Researcher: A tyrosine on a target loop, surrounded by antibody side chains, marks this site. The target is an SNase-domain, OB-fold protein from the Patescibacteria group, and the binder is an antibody Fv.

Target: MPKTKITEVIDGDTIKGPRKTFIRLAGVDAPEMGTKGGAAAKNELKDMVLGKTVSYTEDAISYGRIVGEVKLGSKSVNREMKKFVKKI

Starting design: VH: EVQLVESGGGLVQPGGSLRLSCAASGFTFSDYAMHWVRQAPGKGLEWVASIAPKSGSTSYADSVKGRFTISADTSKNTAYLQMNSLRAEDTAVYYCARARDLYLESLGPPGWFAYWGQGTLVTVSS VL: DIQMTQSPSSLSASVGDRVTITCRASQSSRSPVAWYQQKPGKAPKLLIYSNTTLLSGVPSRFSGSRSGTDFTLTISSLQPEDFATYYCQQGDDEKLLWTFGQGTKVEIK

Here is the predicted structure of the unmutated complex.
């Protein structure tokens, strides 16, 4: 399973690693940036993964983005973000 | 709230020209790819053209390449479709649509069309 | 170029039925599919993108899946408001082109 360090969080469902590695969290539909929920989702994802090394699957590729499941150790980032987005 | 409003449709003769507008509001216009999708009466959806307003990057369906030009004016939050050399088969409702995901300049424009306008009818007929 | 073939072109179903619509890509690719619903006189509405991700506000009875070049939209228990035409859509990562299937009309039996 490939791994990458997360250097930037783009929004509540998209993260970036080095060398143009963009990963979109499969199954997560975060609120749009520019809404109150959008900033909250981005900050939650940032708190969870920024600066850390994650593992991920390559379920699909869309417009240069990897669509996949992201894990931090045994923790599913996708599942945690789905729960968070549902609450807000 | 994201809103897209098309205008400029109407009746035009074959060989004529028409310019469609898509006025956008409720989001940072330059951050998203904009698309035109058309639907001939009783037919399915056909993608026509796309633009990334930040970079100016464009793409076109083969059926319109060389005849249609997509453009954007970020100061007016408006995308345009200039249609020249119109043919009967261009008769359709024309929708503008905005991508779901942010346009990232190092990547291509995304195409999952989350927001759509109401459409504007173009009729090309003698 | 990728061509998307939907099946069936139309179907008749009753409220409560499980409905399955398939979209087949002409070529293998890693590009995911989106699904749209359209009612007469209205603009299309995005339901599912990235093969399986429901847009916020879309009922959970809708689901999407992929097996190879076959992409499937499933409605687990059809409701009266689900009678509509459904379209799949895929992009070509290399050419930045978008292709819709020809549509599947879901009608009341």
């Amino acid at each position: 399973m490939p791994k990458t360090k997360i250097t930037e969080v783009i929004d509540g469902d998209t993260i970036k690693g080095p060398r143009k590695t963009f990963i979109r969290l499969a199954g997560v539909d975060a609120p749009e940036m520019g809404t109150k929920g959008g900033a909250a989702a981005k900050n939650e994802l940032k708190d969870m993964v920024l600066g850390k090394t994650v593992s991920y699957t390559e379920d699909a590729i869309s417009y240069g983005r990897i669509v996949g499941e992201v894990k931090l150790g045994s923790k599913s980032v996708n599942r945690e973000m789905k729960k968070f987005v549902k609450k807000i | 709230e994201v809103q897209l409003v098309e205008s400029g449709g109407g009746l035009v003769q074959p060989g004529g020209s028409l310019r469609l507008s898509c006025a956008a509001s409720g989001f940072t216009f330059s951050d998203y790819a904009m698309h035109w999708v058309r639907q001939a009466p009783g037919k399915g959806l056909e993608w026509v053209a796309s633009i990334a307003p930040k970079s100016g990057s464009t793409s076109y369906a083969d059926s319109v390449k060389g005849r249609f030009t997509i453009s954007a004016d970020t100061s007016k939050n408006t995308a345009y479709l200039q249609m020249n050399s119109l043919r009967a088969e261009d008769t359709a409702v024309y929708y503008c649509a905005r991508a779901r995901d942010l346009y990232l300049e190092s990547l291509g424009p995304p195409g999952w069309f989350a927001y759509w306008g109401q459409g504007t009818l173009v009729t090309v007929s003698s | 170029d990728i061509q998307m073939t939907q099946s069936p072109s139309s179907l008749s179903a009753s409220v409560g039925d499980r409905v399955t619509i398939t979209c087949r890509a002409s070529q293998s690719s890693r590009s995911p599919v989106a699904w749209y619903q359209q009612k007469p006189g209205k603009a299309p509405k995005l339901l599912i993108y990235s093969n399986t991700t429901l847009l916020s506000g879309v009922p959970s009875r809708f689901s999407g899946s992929r097996s190879g070049t076959d992409f499937t939209l499933t409605i687990s228990s059809l409701q009266p408001e689900d009678f509509a035409t459904y379209y799949c859509q895929q992009g070509d990562d290399e050419k930045l082109l978008w292709t819709f299937g020809q549509g599947t009309k879901v009608e009341i039996k």

How do they meet?

Modeller: That tyrosine is Tyr63, on the target's Ala60 to Arg65 stretch. The site also includes Phe22 and a charged patch of Asp13, Arg24, Asp29 and Glu32. All structures and binding outcomes here are computed, not measured. Numbering is sequential along each chain; binder residues carry VH or VL, and the rest are the target's.

Researcher: Does VH Arg100Tyr/Asp101Tyr, in CDR-H3, weaken or strengthen binding?

Modeller: It is predicted to weaken it greatly. VH Arg100 forms salt bridges with Asp13 and Asp29, and VH Asp101 with Arg24 and Arg65. The variant cannot be placed reliably on the target, probably because neutral rings cannot replace those charge pairs, though neither swap can be blamed alone.

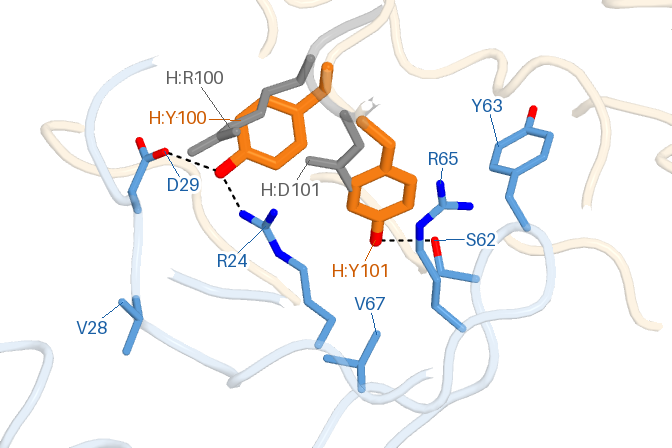
VH Arg100Tyr/Asp101Tyr, with old side chains gray, new ones orange, and target residues including Arg24, Asp29 and Arg65 blue. The close-ups each come from a single predicted structure, whose polar contacts are dashed; only those that persist from model to model count as bonds in the text.

Researcher: Consider VL Thr53Leu, in CDR-L2. Does it raise, lower or preserve binding?

Modeller: It lowers predicted binding. Threonine hydrogen-bonds to the Gly27 backbone. Leucine rests against Gly27 and Asp29 but has no hydroxyl, and the extra packing apparently cannot repay the lost bond.

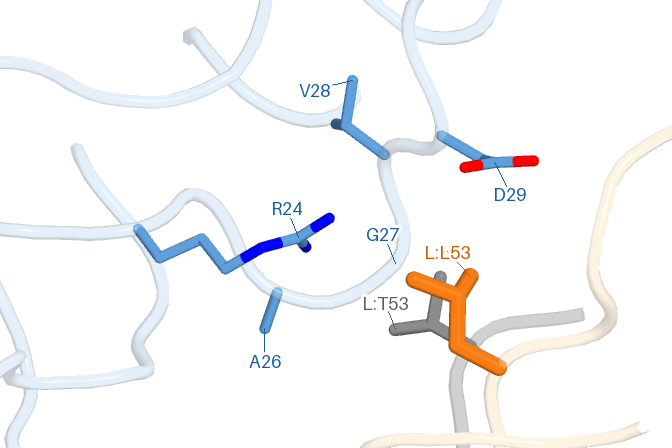
VL Thr53Leu beside target Gly27, Val28 and Asp29.

Researcher: Judge VH Tyr103Phe/VL Tyr49Arg: does binding drop?

Modeller: Yes, modelled binding drops. The framework residue VL Tyr49 packs against and hydrogen-bonds to both Arg24 and Asp29. Arginine pairs with Asp13 and Asp29 but brings positive charge near Arg24, which may repel it. VH residue 103 stops grazing Arg65, and VH Asp101 loses its Arg65 bridge. Either swap could be responsible.

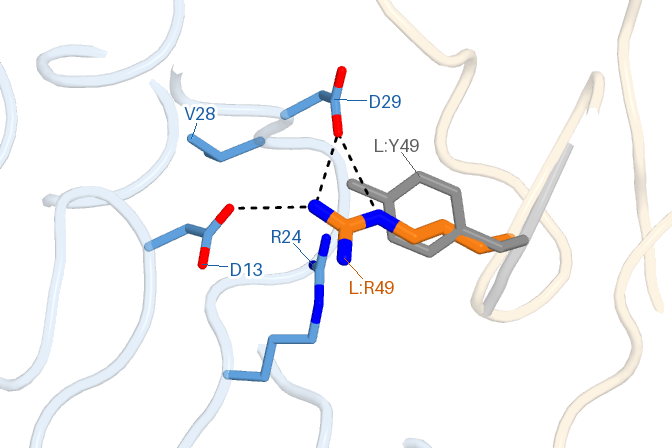
VL Tyr49Arg among target Asp13, Arg24 and Asp29.

Researcher: Any binding benefit from VL Ser31Thr, in CDR-L1?

Modeller: No predicted benefit, and no harm. Both residues only brush Ile61, so the extra methyl seems to have little to do. Serine stays.

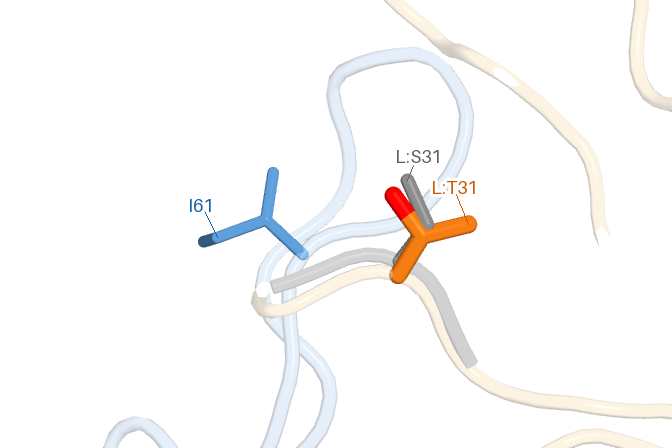
VL Ser31Thr near target Ile61.

Researcher: What is expected of VH Arg98Lys relative to the best design so far?

Modeller: Likely impaired binding. Either residue forms a salt bridge from the base of CDR-H3 to Glu32, so the contacts don't explain the loss. Arginine's broader charged group may offer better geometry.

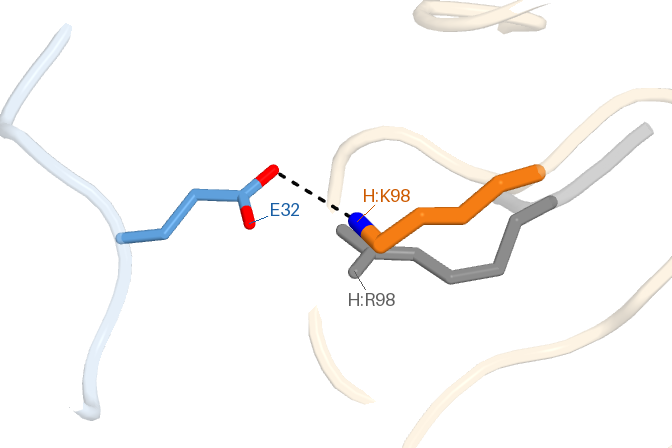
VH Arg98Lys with target Glu32.

Researcher: Give a verdict on VH Leu107Tyr, in CDR-H3: tighter, looser or the same?

Modeller: Looser, by prediction. Leucine lies against Phe22, Gly64 and Arg65. Tyrosine trades the Arg65 contact for Tyr63 and hydrogen-bonds to the Lys20 backbone, but its flat ring may fit less well.

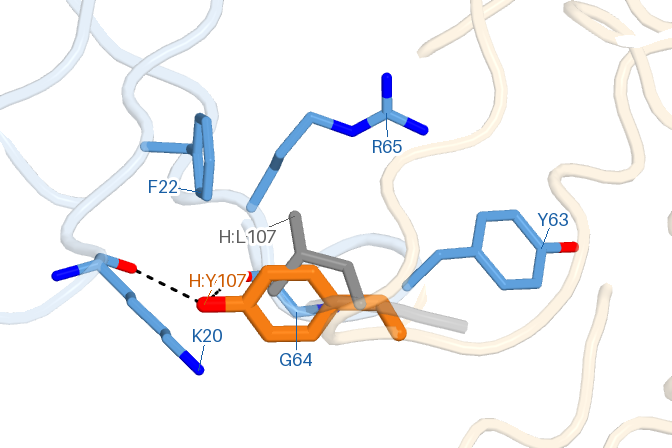
VH Leu107Tyr among target Lys20, Phe22, Tyr63 and Gly64.

Researcher: Does VH Gly111Arg/VL Tyr49Leu weaken or strengthen the association?

Modeller: It weakens it in the model. In CDR-H3, arginine packs against Tyr63, which glycine hardly reaches. The VL leucine still touches Arg24 but gives up tyrosine's hydrogen bonds to Arg24 and Asp29. That is a plausible cost, although neither swap is isolated.

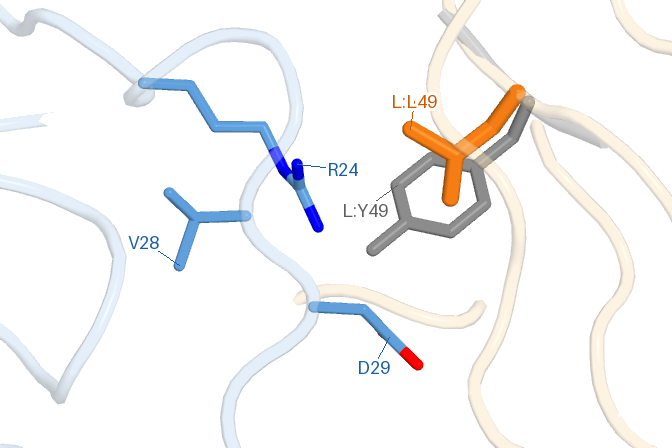
VL Tyr49Leu beside target Arg24 and Asp29.

Researcher: Consider VH Leu102Trp, in CDR-H3. Is binding raised, lowered or preserved?

Modeller: Computed binding is lowered. The backbone hydrogen bond to Arg65 survives, but neighbouring VH Asp101 loses its salt bridge to that residue. The bulky indole may disturb the pairing while adding no steady contact.

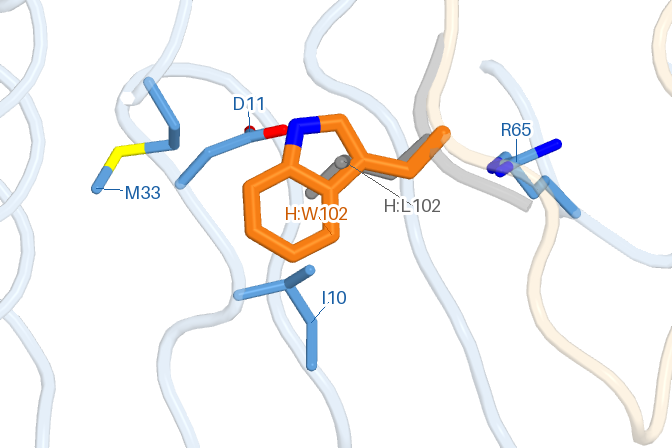
VH Leu102Trp near target Asp11, Met33 and Arg65.

Researcher: Judge VH Pro109Ile, in the same loop: does binding drop?

Modeller: No, predicted binding climbs, and this becomes the best design so far. Both residues merely skim Tyr63, so contacts don't account for the gain. Removing proline's ring may let the loop settle better.

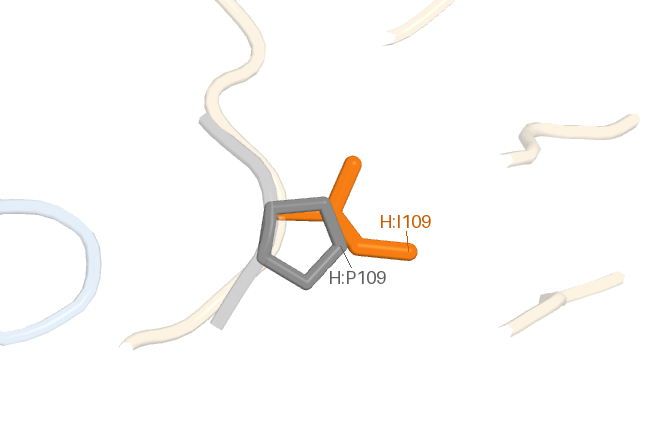
VH Pro109Ile, with no target residue close enough to draw.

Researcher: On that background, any benefit from VL Pro32His, in CDR-L1?

Modeller: None; it is a predicted liability. Proline sits against Ala60 and Ser62. Histidine keeps Ser62 and hydrogen-bonds to the Ile61 backbone, but VL Arg30 loses its own backbone bond to Ile61 and its salt bridge to Glu58. The larger ring may displace the loop.

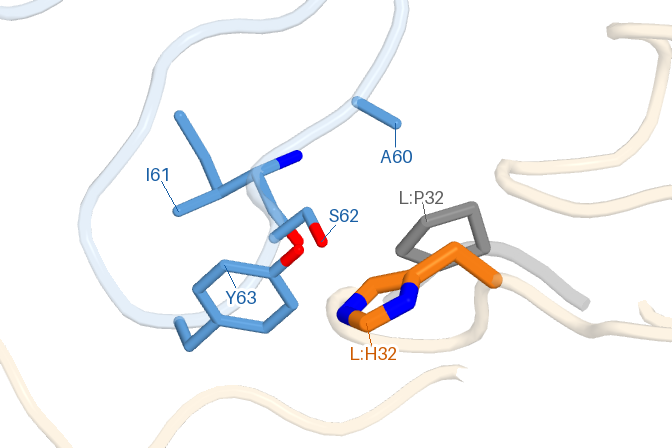
VL Pro32His beside target Ala60, Ile61 and Ser62.

Researcher: How should VH Leu104Ser compare with the best design so far?

Modeller: Binding is expected to suffer. This CDR-H3 leucine packs against Phe22 and Arg65, while serine scarcely reaches either, suggesting that nonpolar bulk matters here.

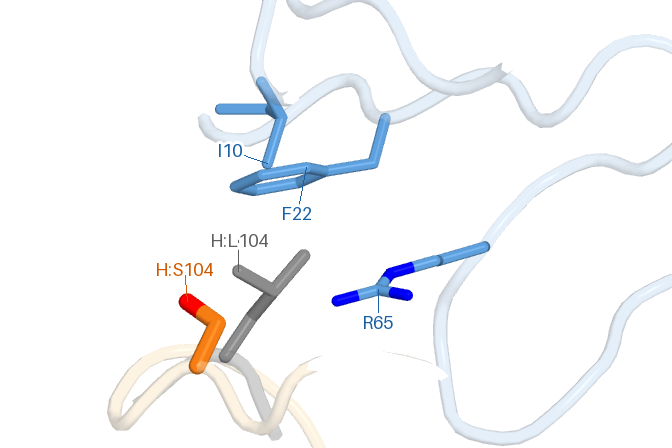
VH Leu104Ser near target Ile10, Phe22 and Arg65.

Researcher: And VH Leu107Met: tighter, looser or the same?

Modeller: Looser in the model. Methionine touches Phe22 and Gly64, just as leucine does in this background, so the contacts give no reason. Its flexible, unbranched chain may cost more to hold still.

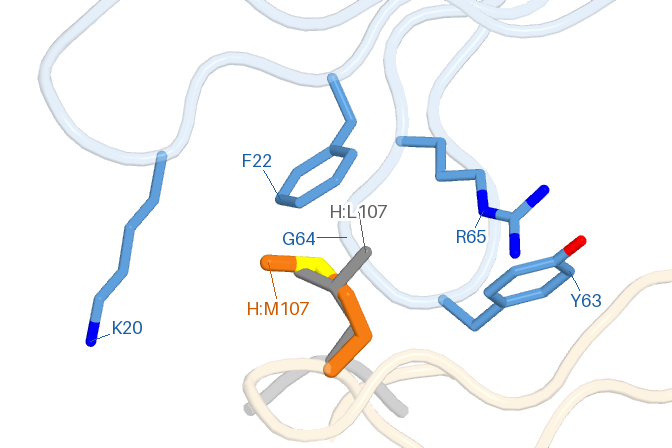
VH Leu107Met beside target Phe22 and Gly64.

Researcher: Does VH Leu107Lys weaken or strengthen binding?

Modeller: It weakens predicted binding. Lysine keeps the Phe22 and Gly64 contacts and adds a hydrogen bond to the Lys20 backbone. With tyrosine and methionine also falling short, this surface seems to prefer leucine's compact, branched shape.

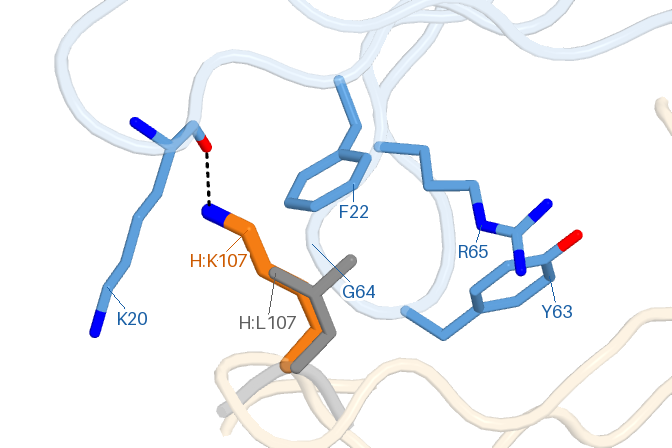
VH Leu107Lys among target Lys20, Phe22 and Gly64.

Researcher: Consider VL Pro32Ala. Does it raise, lower or preserve binding?

Modeller: It raises modelled binding and is carried forward with VH Pro109Ile. Packing against Ala60 and Ser62 gives way to a backbone-to-backbone hydrogen bond with Ile61. Alanine has the amide hydrogen that proline lacks, and probably avoids crowding the loop as histidine might.

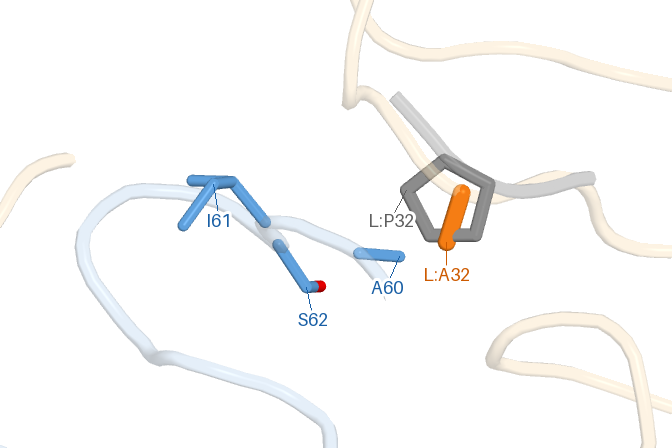
VL Pro32Ala beside target Ala60, Ile61 and Ser62.

Researcher: Judge VH Ile109Ser/Pro110Leu: does binding drop?

Modeller: Yes, it is predicted to drop sharply. Both outgoing residues only graze Tyr63. Serine packs against it and bonds to its backbone, but leucine finds no stable contact and VH Trp112 loses Ser62. The pair may reshape CDR-H3; their separate effects are unknown.

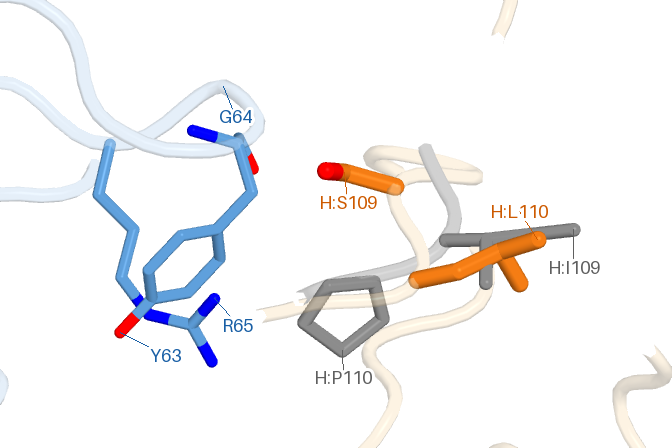
VH Ile109Ser/Pro110Leu near target Tyr63, Gly64 and Arg65.

Researcher: Any benefit from VH Ser57Thr, in CDR-H2?

Modeller: Neither benefit nor harm is predicted. Neither residue makes lasting contact with the target, and serine stays.

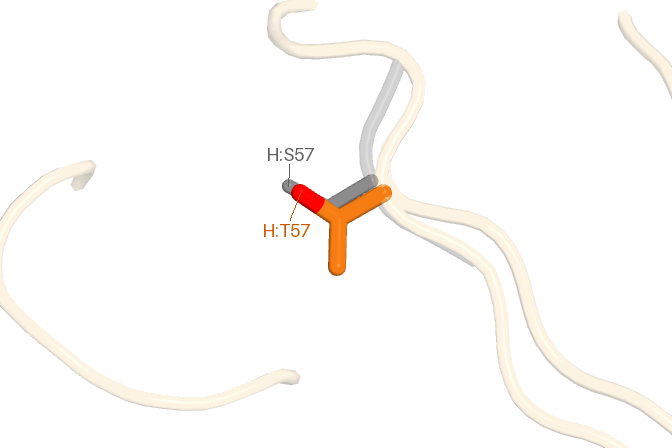
VH Ser57Thr, with no target residue close enough to draw.

Researcher: What is expected of VL Arg30Leu against the best design so far?

Modeller: Likely comparable binding, so it isn't kept. Leucine loses arginine's packing and backbone bond with Ile61, and VL Ala32 loses its bond too. VL Ser31 perhaps compensates by touching Ala60 and hydrogen-bonding to the Ile61 backbone.

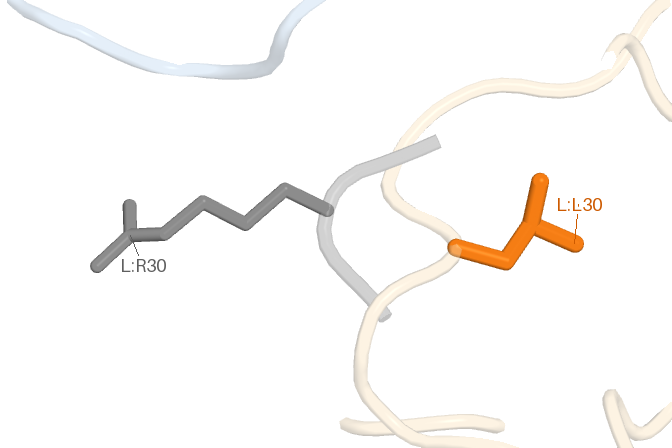
VL Arg30Leu, with the old binder laid onto the new pose and no target residue close enough to draw.

Researcher: Give a verdict on VH Asp101Glu/Trp112Pro: tighter, looser or the same?

Modeller: Tighter, by prediction, and both CDR-H3 swaps are kept. Glutamate retains the Arg24 salt bridge and Arg65 packing, though it approaches the like charge of Asp11 as well as Asp13. Proline lies against Tyr63, whereas tryptophan meets Ser62, and VH Leu104 loses contact with Arg65. Longer reach or a better loop shape may help, but neither swap earns the credit alone.

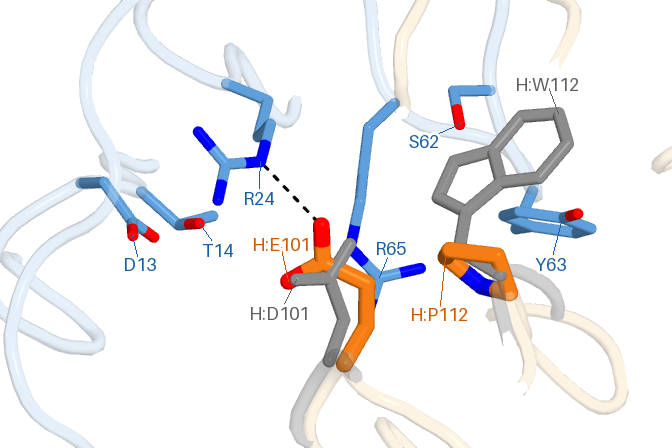
VH Asp101Glu/Trp112Pro among target Arg24, Ser62, Tyr63 and Arg65.

Researcher: Which design is best overall?

Modeller: The one carrying VH Asp101Glu/Pro109Ile/Trp112Pro and VL Pro32Ala. Its predicted binding is far better than the starting design's, and its interface is modelled with confidence.

Final design: VH: EVQLVESGGGLVQPGGSLRLSCAASGFTFSDYAMHWVRQAPGKGLEWVASIAPKSGSTSYADSVKGRFTISADTSKNTAYLQMNSLRAEDTAVYYCARARELYLESLGIPGPFAYWGQGTLVTVSS VL: DIQMTQSPSSLSASVGDRVTITCRASQSSRSAVAWYQQKPGKAPKLLIYSNTTLLSGVPSRFSGSRSGTDFTLTISSLQPEDFATYYCQQGDDEKLLWTFGQGTKVEIK

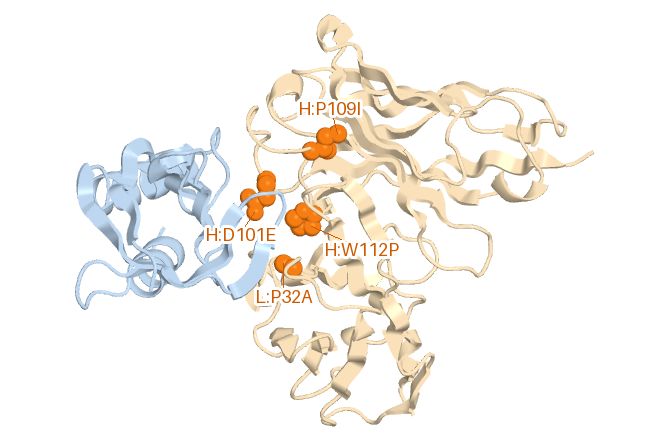
The final complex, with the target pale blue, the binder pale orange and side chains that differ from the start as orange spheres.

Researcher: So what does this target want from a binder?

Modeller: At the charged patch, the predictions favor complementary partners: VH Arg98 for Glu32, VH Arg100 for Asp13 and Asp29, and an acid at VH 101 for Arg24. They also favor hydroxyl-bearing side chains, with VL Tyr49 linking Arg24 and Asp29, and VL Thr53 reaching the Gly27 backbone.

Against Phe22, they favor leucines at VH 104 and 107. A small residue with a free backbone amide at VL 32 suits Ile61. Around Tyr63, the preferred combination is VH Ile109, VH Pro110 and VH Pro112, though the evidence for both prolines comes from paired swaps.

They argue against neutralizing VH 100 and 101 together, putting large rings at VH 102 or VL 32, and shrinking VH 104. They also caution against trading a good fit for one more hydrogen bond, since several variants gain such a bond and still lose predicted affinity.